Client: Which surface of the target does the binder cover?

Consultant: The target is L-dopachrome isomerase from Chlorophyta, and the binder, a nanobody, covers a patch of loops and an adjoining stretch of helix. All structures and binding outcomes here are computational estimates, and none has been measured.

Client: Here is the target: MPTFNLQTNVPGDRVSASQIVADLSKAVAQATGKPEGYVMVSLETGKQMMFGGTEEPCAFGELISIGSIGGEKNKKISAALAEVVQRHLGVPASRMYIKFYDVARSDFGWNGTTF

And the starting nanobody: EVQLVESGGGVVQPGGSLRLSCAASGFDFSRHWMYWYRQAAGIERELIASIDPDGDIYYVDSVKGRFTISRDNSENTMYLQMNSLRAEDTGLYYCAKFSRRTRRRRGRRVRSGFVWGQGTLVTVSS

Co-folded model of the target and the binder:
Amino acid sequence: MPTFNLQTNVPGDRVSASQIVADLSKAVAQATGKPEGYVMVSLETGKQMMFGGTEEPCAFGELISIGSIGGEKNKKISAALAEVVQRHLGVPASRMYIKFYDVARSDFGWNGTTF
Amino acid sequence: EVQLVESGGGVVQPGGSLRLSCAASGFDFSRHWMYWYRQAAGIERELIASIDPDGDIYYVDSVKGRFTISRDNSENTMYLQMNSLRAEDTGLYYCAKFSRRTRRRRGRRVRSGFVWGQGTLVTVSS
């Protein structure tokens, strides 16, 4: 059920999108303690984006989870995901935002119902 | 026109050292993140180090403690000091910067992306 969506202005034709998604999926599972079988990751490259008045590499991520995030955990999760993004995409950690969403089970649909 | 020219590659024995340079022109060097990538035979280019305009530095784990990136904004030049070289460091080393556009062609296909130099070859062999 953890879902991580990532957007970046770095184009995908110079990077292996499948390897990035795989490494992000592992990082989410490890950082949240959730089984990787419940993790979803999406990646969107080549977006028109600006951060701090420049179009240097930047990224925006969203992590949606039923529990297993918040507080000090978010600091560790942010560091882990930023490292993967920087290594694969060249986005500095200072040019990446992550928004965390801790959601109720009834607000997360799956299998034609909710959790 | 953006130009990036790498130099300093060569043949060296394991444990040896090399210093690479990247001479930059055609843009405001002092305001851009600069990158070193390398490409071994049969492998995609991989990031090894980067340095931001304020001097903040990133290294991938495989080169930490052995490689040192630096920049001289007065000379529009980036450097990579490579120490304790290993056989797996063999490859083409590219200097790179991110550009809002790579090049207009008849007013079409305006894309952001990395701009690369020609590369300088580093061979680590006994």

Numbering is sequential along each chain, with no antibody scheme. Each step mutates the best binder so far, the reference. What happens with Trp33 to Asp in CDR1 and Arg111 to Glu in CDR3?

Consultant: Predicted affinity falls steeply, and no reliable binding arrangement emerges. Trp33 lies against the target's Glu56, Pro92 and Arg95, while Arg111 has no lasting contact. Replacing a broad ring with an acid beside Glu56 is the likelier cause, though the mutations come together.

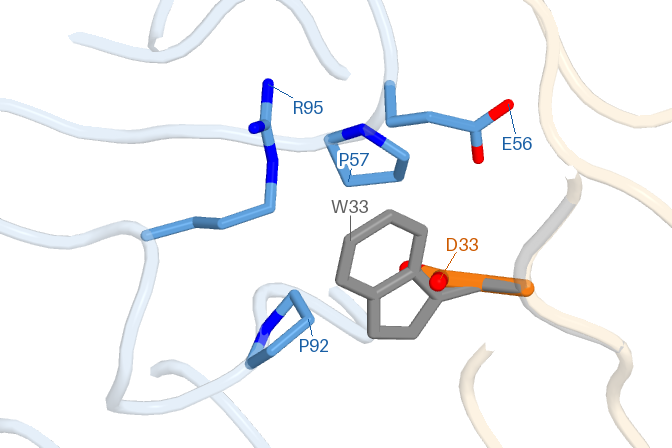
Trp33 to Asp is overlaid on the earlier pose, with the old side chain gray, the new one orange, and target Glu56, Pro92 and Arg95 blue. Only one of the repeated predictions is pictured each time, with dashes for its possible hydrogen bonds; the discussion ignores those that don't recur across predictions.

Client: What about Phe98 to Asn, in CDR3?

Consultant: Computed binding goes far down. Phe98 nestles among the target's Asn9, Val10, Pro11, Glu56 and Pro57, and with Asn the binder has no dependable placement. A small polar amide probably cannot cover the nonpolar valine and prolines.

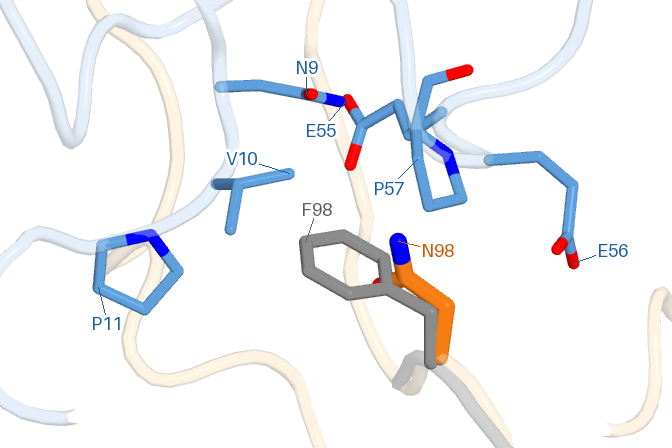
Phe98 to Asn is overlaid on the earlier pose by target Val10, Pro11 and Pro57.

Client: And Ser50 to Asp with Tyr58 to Gly, in CDR2?

Consultant: There is a large fall in predicted affinity, leaving the pose uncertain. Tyr58 rests on Gln86 and Arg87 of the target helix, and Ser50 grazes Gln86. Glycine removes the ring and Asp may bury a charge, so either could be responsible.

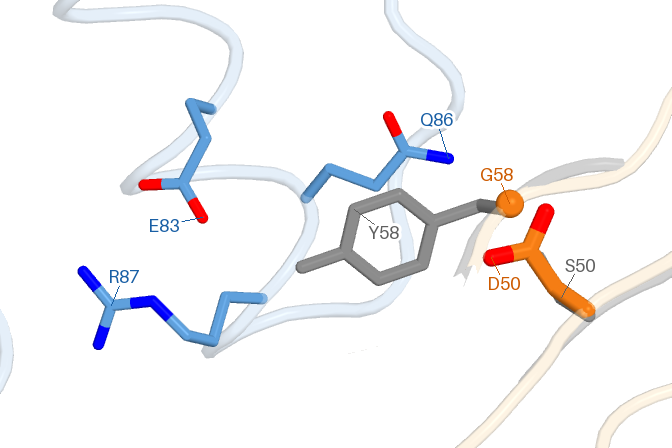
Ser50 to Asp and Tyr58 to Gly are overlaid on the earlier pose by target Glu83, Gln86 and Arg87.

Client: How do His32 to Glu and Tyr35 to Leu, in CDR1, fare?

Consultant: They send computed binding sharply down, with no trustworthy pose. Tyr35 lies on the target's Gly90 and hydrogen-bonds to its backbone, a bond that a leucine side chain cannot make. His32 only skims the target's Glu56, but an acid there might add repulsion.

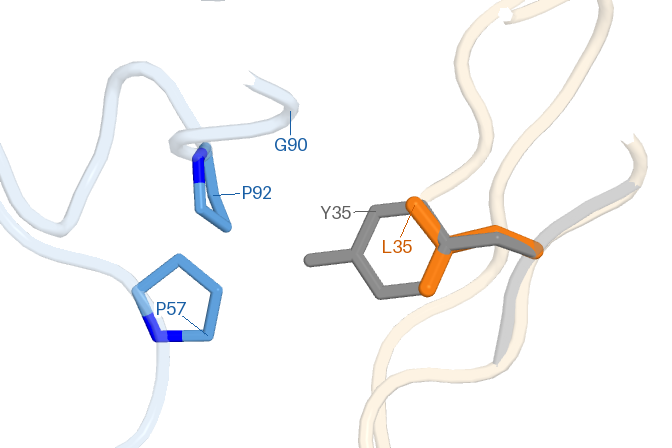
Tyr35 to Leu is overlaid on the earlier pose by target Pro57, Gly90 and Pro92.

Client: What comes of Tyr58 to Trp with Arg101 to Ser, in CDR3?

Consultant: Predicted affinity rises, and both mutations enter the reference. Trp58 still covers the target's Gln86 and Arg87 and adds a hydrogen bond to Gln86, although the binder's Leu47 loses contact with Arg87. Position 101 has no steady partner before or after. The larger ring, with its NH donor, plausibly suits the helix, but this step does not isolate it.

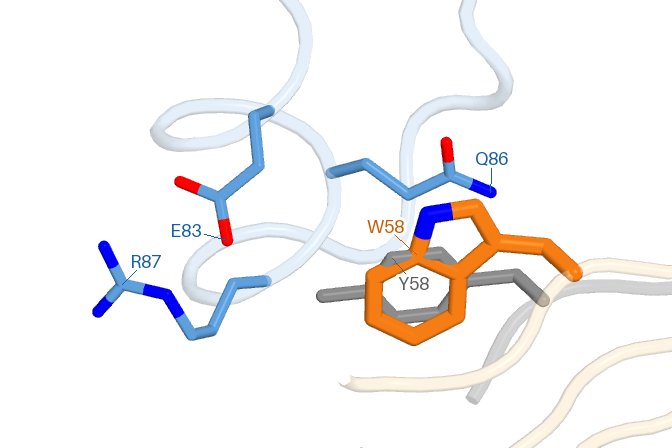
Tyr58 to Trp appears beside target Glu83, Gln86 and Arg87.

Client: And Ser112 to Leu with Gly113 to Trp, in CDR3?

Consultant: Computed binding goes down heavily, and the complex is no longer clearly defined. Both original residues just brush the target's Pro11. There may be no room for two bulky groups, or the loop may need glycine's flexibility.

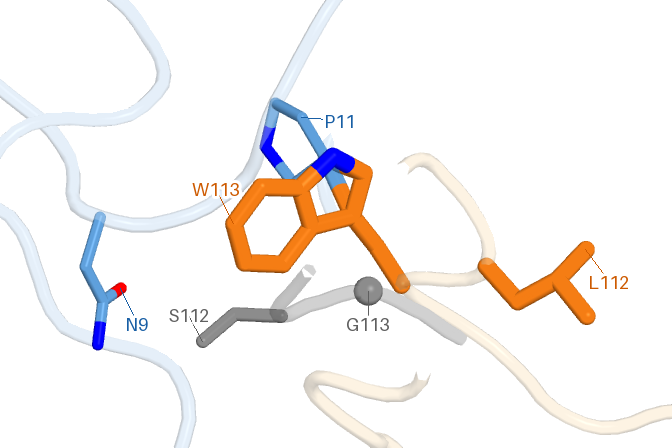
Ser112 to Leu and Gly113 to Trp appear near target Asn9 and Pro11.

Client: In CDR1, what about Asp28 to Thr and Trp33 to Tyr?

Consultant: Predicted affinity holds about level, so the reference stays. Like Trp, Tyr33 lies against the target's Glu56, Pro92 and Arg95, which suggests that either aromatic ring serves. Position 28 makes no regular contact in either form.

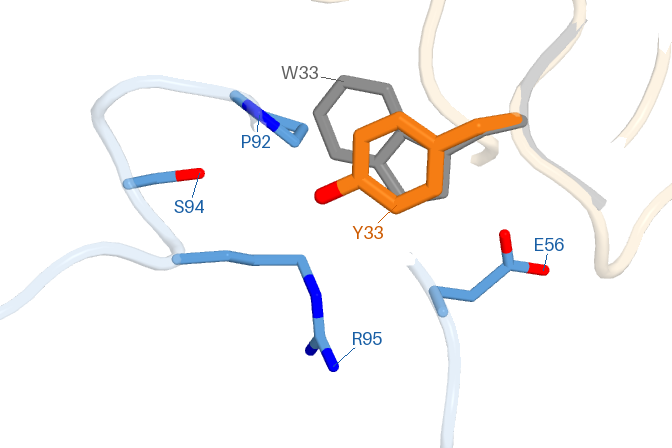
Trp33 to Tyr is shown with target Glu56, Pro92 and Arg95.

Client: What do Tyr35 to His and Phe98 to Ile do?

Consultant: Predicted affinity falls a long way, and no convincing pose remains. The shorter His may miss the backbone of the target's Gly90, while Ile offers less surface than Phe to the target's Val10, Pro11, Glu56 and Pro57. Their shares cannot be separated here.

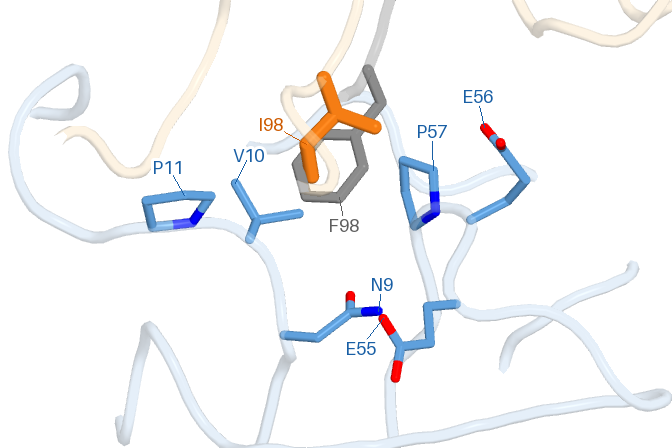
Phe98 to Ile is shown with target Val10, Pro11, Glu56 and Pro57.

Client: And Phe98 to Ile paired with Gly113 to Ala?

Consultant: Computed binding goes down. Ile98 keeps the target's Val10 and Pro11 but loses Glu56 and Pro57, while Ala113 grazes the target's Asp13 as well as Pro11. The binder shifts, losing its hydrogen bonds from Tyr35 to target Gly90 and from Trp58 to target Gln86. New contacts through the binder's Trp33 and Tyr37 apparently do not compensate.

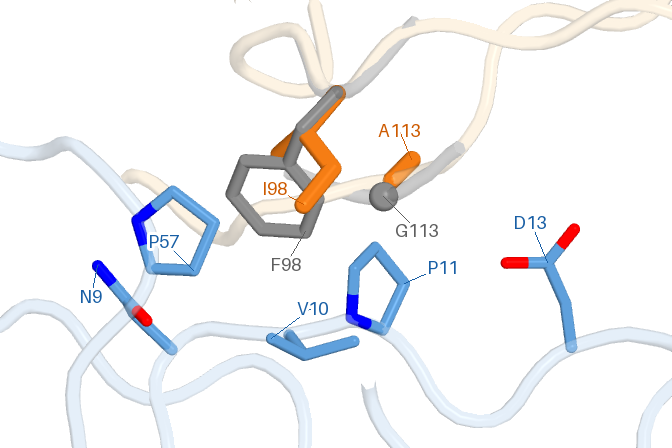
Phe98 to Ile and Gly113 to Ala appear near target Val10, Pro11 and Asp13, with the old binder overlaid on the new pose.

Client: How about Trp33 to Tyr with Thr102 to Tyr, in CDR3?

Consultant: This pair takes computed binding up and joins the reference. Tyr33 retains the target's Glu56, Pro92 and Arg95, and neither residue at 102 has a stable contact, so the contacts do not explain the gain. Since Tyr33 also features in a neutral pair, it cannot simply take the credit.

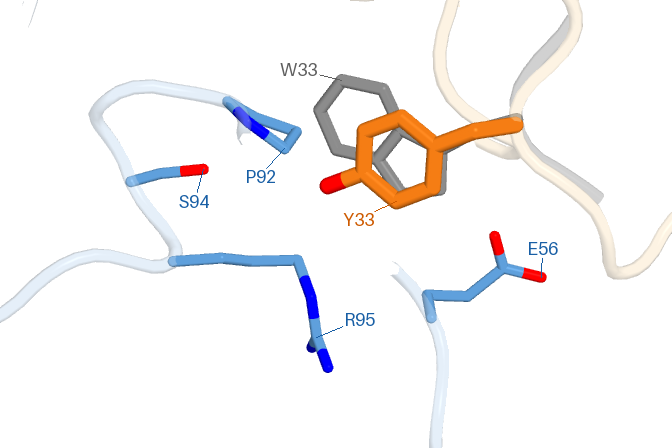
Trp33 to Tyr appears among target Glu56, Pro92, Ser94 and Arg95.

Client: What follows from Tyr35 to Leu with Phe114 to His, in CDR3?

Consultant: Predicted affinity falls sharply, with the binder's placement unresolved. Leu again removes the hydroxyl that can bond to the target's Gly90. Phe114 lightly touches the target's Val10, Pro57, Leu89 and Gly90, a largely nonpolar patch that may suit His less well.

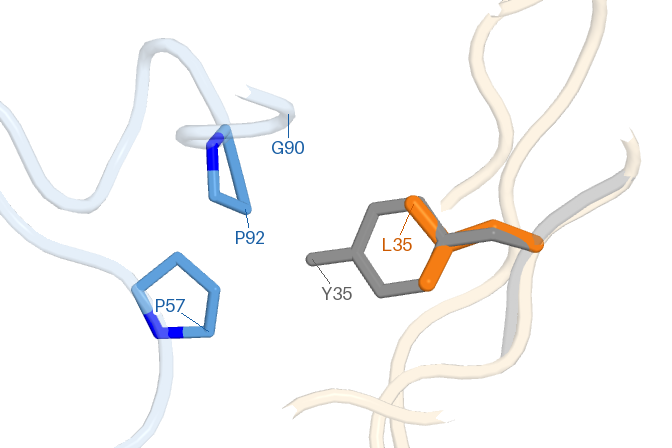
Tyr35 to Leu is overlaid on the earlier pose near target Gly90 and Pro92.

Client: And Phe98 to Gln with Gly113 to Gln?

Consultant: Computed binding goes far down, without a reliable pose. Like Asn, Gln puts a polar amide where Phe98 meets the target's Val10, Pro11 and Pro57, probably a poor match. Gln113 could also crowd Pro11, which glycine only skims.

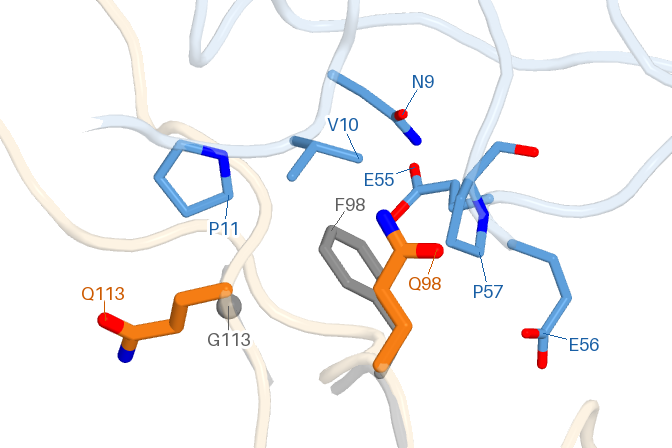
Phe98 to Gln and Gly113 to Gln are overlaid on the earlier pose by target Val10, Pro11 and Pro57.

Client: What does Ser112 to Pro do alone?

Consultant: Predicted affinity is essentially unchanged, and the reference keeps Ser. Either residue just brushes the target's Pro11, and the binder's Phe98 picks up contact with target Glu56. The loop seems to tolerate a rigid residue here without profiting from it.

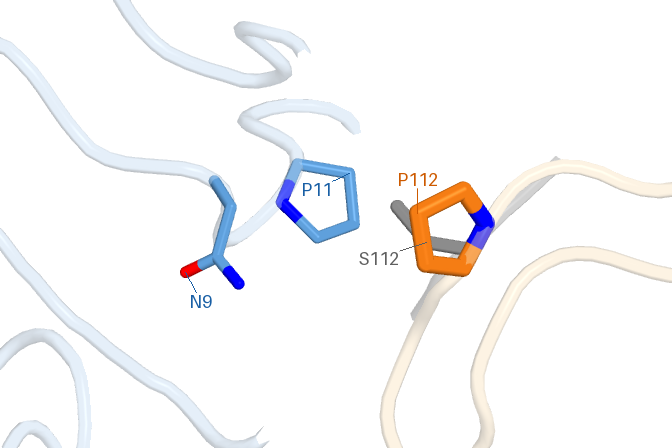
Ser112 to Pro is shown beside target Asn9 and Pro11.

Client: And Ser50 to Arg?

Consultant: Computed binding goes up, making this the reference. Where Ser hardly reaches the target's Gln86, Arg50 hydrogen-bonds to it and lies against target Pro92. The binder's Trp58 gives up its own bond to Gln86, while Tyr33 gains a backbone hydrogen bond with target Glu56. Arginine's long stem and polar tip appear to bridge a gap.

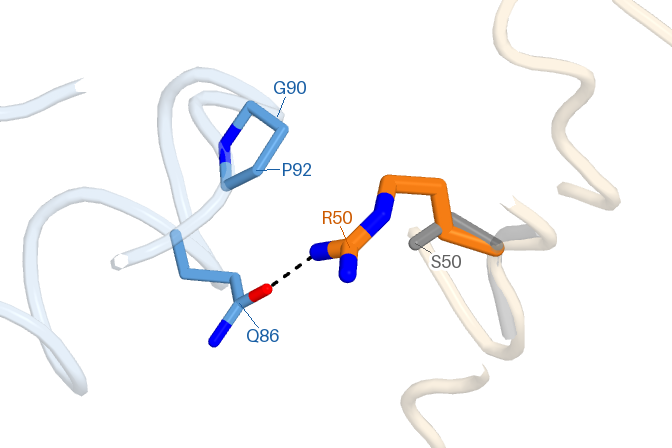
Ser50 to Arg is shown with target Gln86, Gly90 and Pro92.

Client: What about Arg50 to Lys?

Consultant: Predicted affinity falls steeply, and the pose becomes uncertain. Lys keeps the positive charge, so charge alone is not enough. Arginine's flat guanidinium, with several hydrogen-bond donors, may fit the target's Gln86 and Pro92 better, though that does not explain why Lys fares worse than Ser.

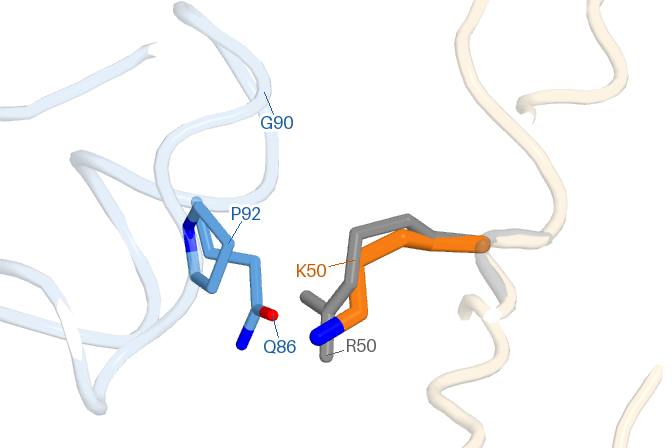
Arg50 to Lys is overlaid on the earlier pose by target Gln86, Gly90 and Pro92.

Client: How do Tyr33 to Val and Tyr35 to Asn turn out?

Consultant: Computed binding goes down greatly, with no settled pose. One lost ring covers the target's Glu56, Pro92 and Arg95, and the other reaches its Gly90. Both replacements are probably too short, though either could account for most of the loss.

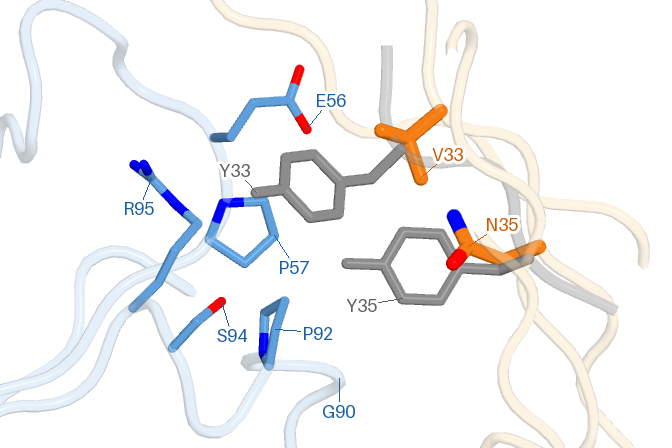
Tyr33 to Val and Tyr35 to Asn appear near target Glu56, Gly90, Pro92 and Arg95.

Client: And Phe98 to Ile by itself?

Consultant: Predicted affinity falls. Ile98 holds the target's Val10 and Pro57 but lets go of Asn9 and Pro11. The binder shifts: its Arg100 bonds to target Gln48 and its Phe114 meets Val10, but its Arg45 nears the like-charged target Arg14. Ile costs less than Asn does in an earlier reference, suggesting that nonpolar character helps and a flat ring helps more.

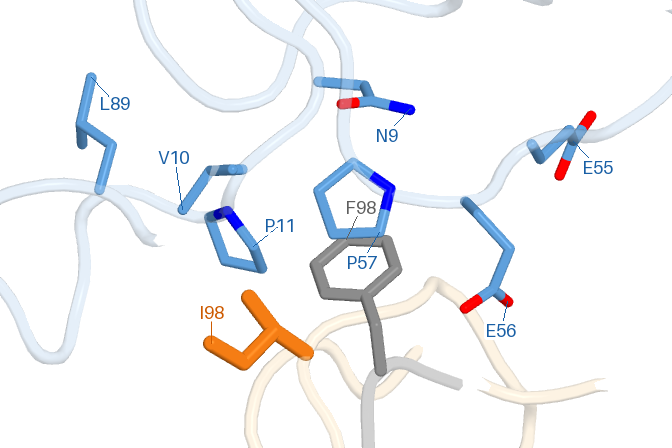
Phe98 to Ile appears among target Asn9, Val10, Pro11 and Pro57.

Client: What about His32 to Ser with Phe114 to Trp?

Consultant: Predicted affinity rises, and both mutations are kept. Trp114 rests on the target's Pro57, which Phe only grazes, while Ser32, like His, skims target Glu56. The binder's Ser101 gains backbone and side-chain hydrogen bonds to target Glu55, although Tyr33 loses its backbone bond and Arg45 approaches target Arg14. The larger ring may fill spare space, but neither mutation is isolated.

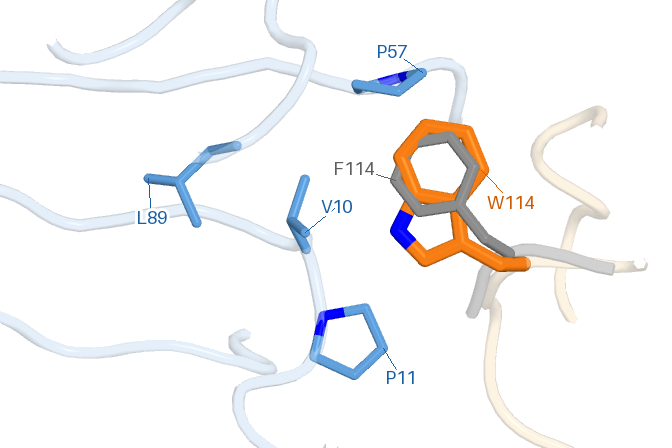
Phe114 to Trp is shown with target Val10, Pro11, Pro57 and Leu89.

Client: Which design is best overall?

Consultant: The one carrying Ser32, Tyr33, Arg50, Trp58, Ser101, Tyr102 and Trp114. Its computed binding is far above that of the starting design, and its interface is confidently predicted.

Its sequence is: EVQLVESGGGVVQPGGSLRLSCAASGFDFSRSYMYWYRQAAGIERELIARIDPDGDIWYVDSVKGRFTISRDNSENTMYLQMNSLRAEDTGLYYCAKFSRSYRRRRGRRVRSGWVWGQGTLVTVSS

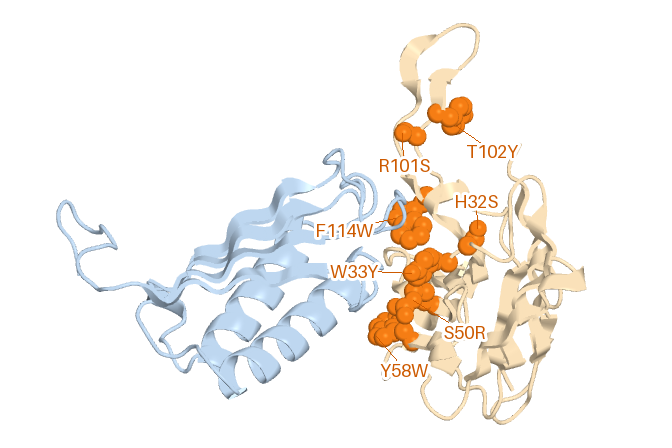
The whole final complex shows the target in pale blue and the binder in pale orange, with side chains that differ from the start as orange spheres.

Client: So what does this target want from a binder?

Consultant: The predictions favor aromatic rings on its loops: Phe98 against the target's Val10, Pro11 and Pro57, Tyr or Trp at 33 over its Glu56, Pro92 and Arg95, and Tyr35 bonding to its Gly90 backbone. At the helix, they favor Arg50 reaching the target's Gln86 and a large ring at 58 across Gln86 and Arg87. Trp114 on Pro57 and Ser101 beside the target's Glu55 may add support. Among these positions, only 50 and 98 are tested alone, so the others are less certain.

They disfavor polar amides or Ile at 98 and Lys at 50. On the evidence of paired mutations, they also argue against removing the rings at 33, 35 and 58, or making both 112 and 113 bulky.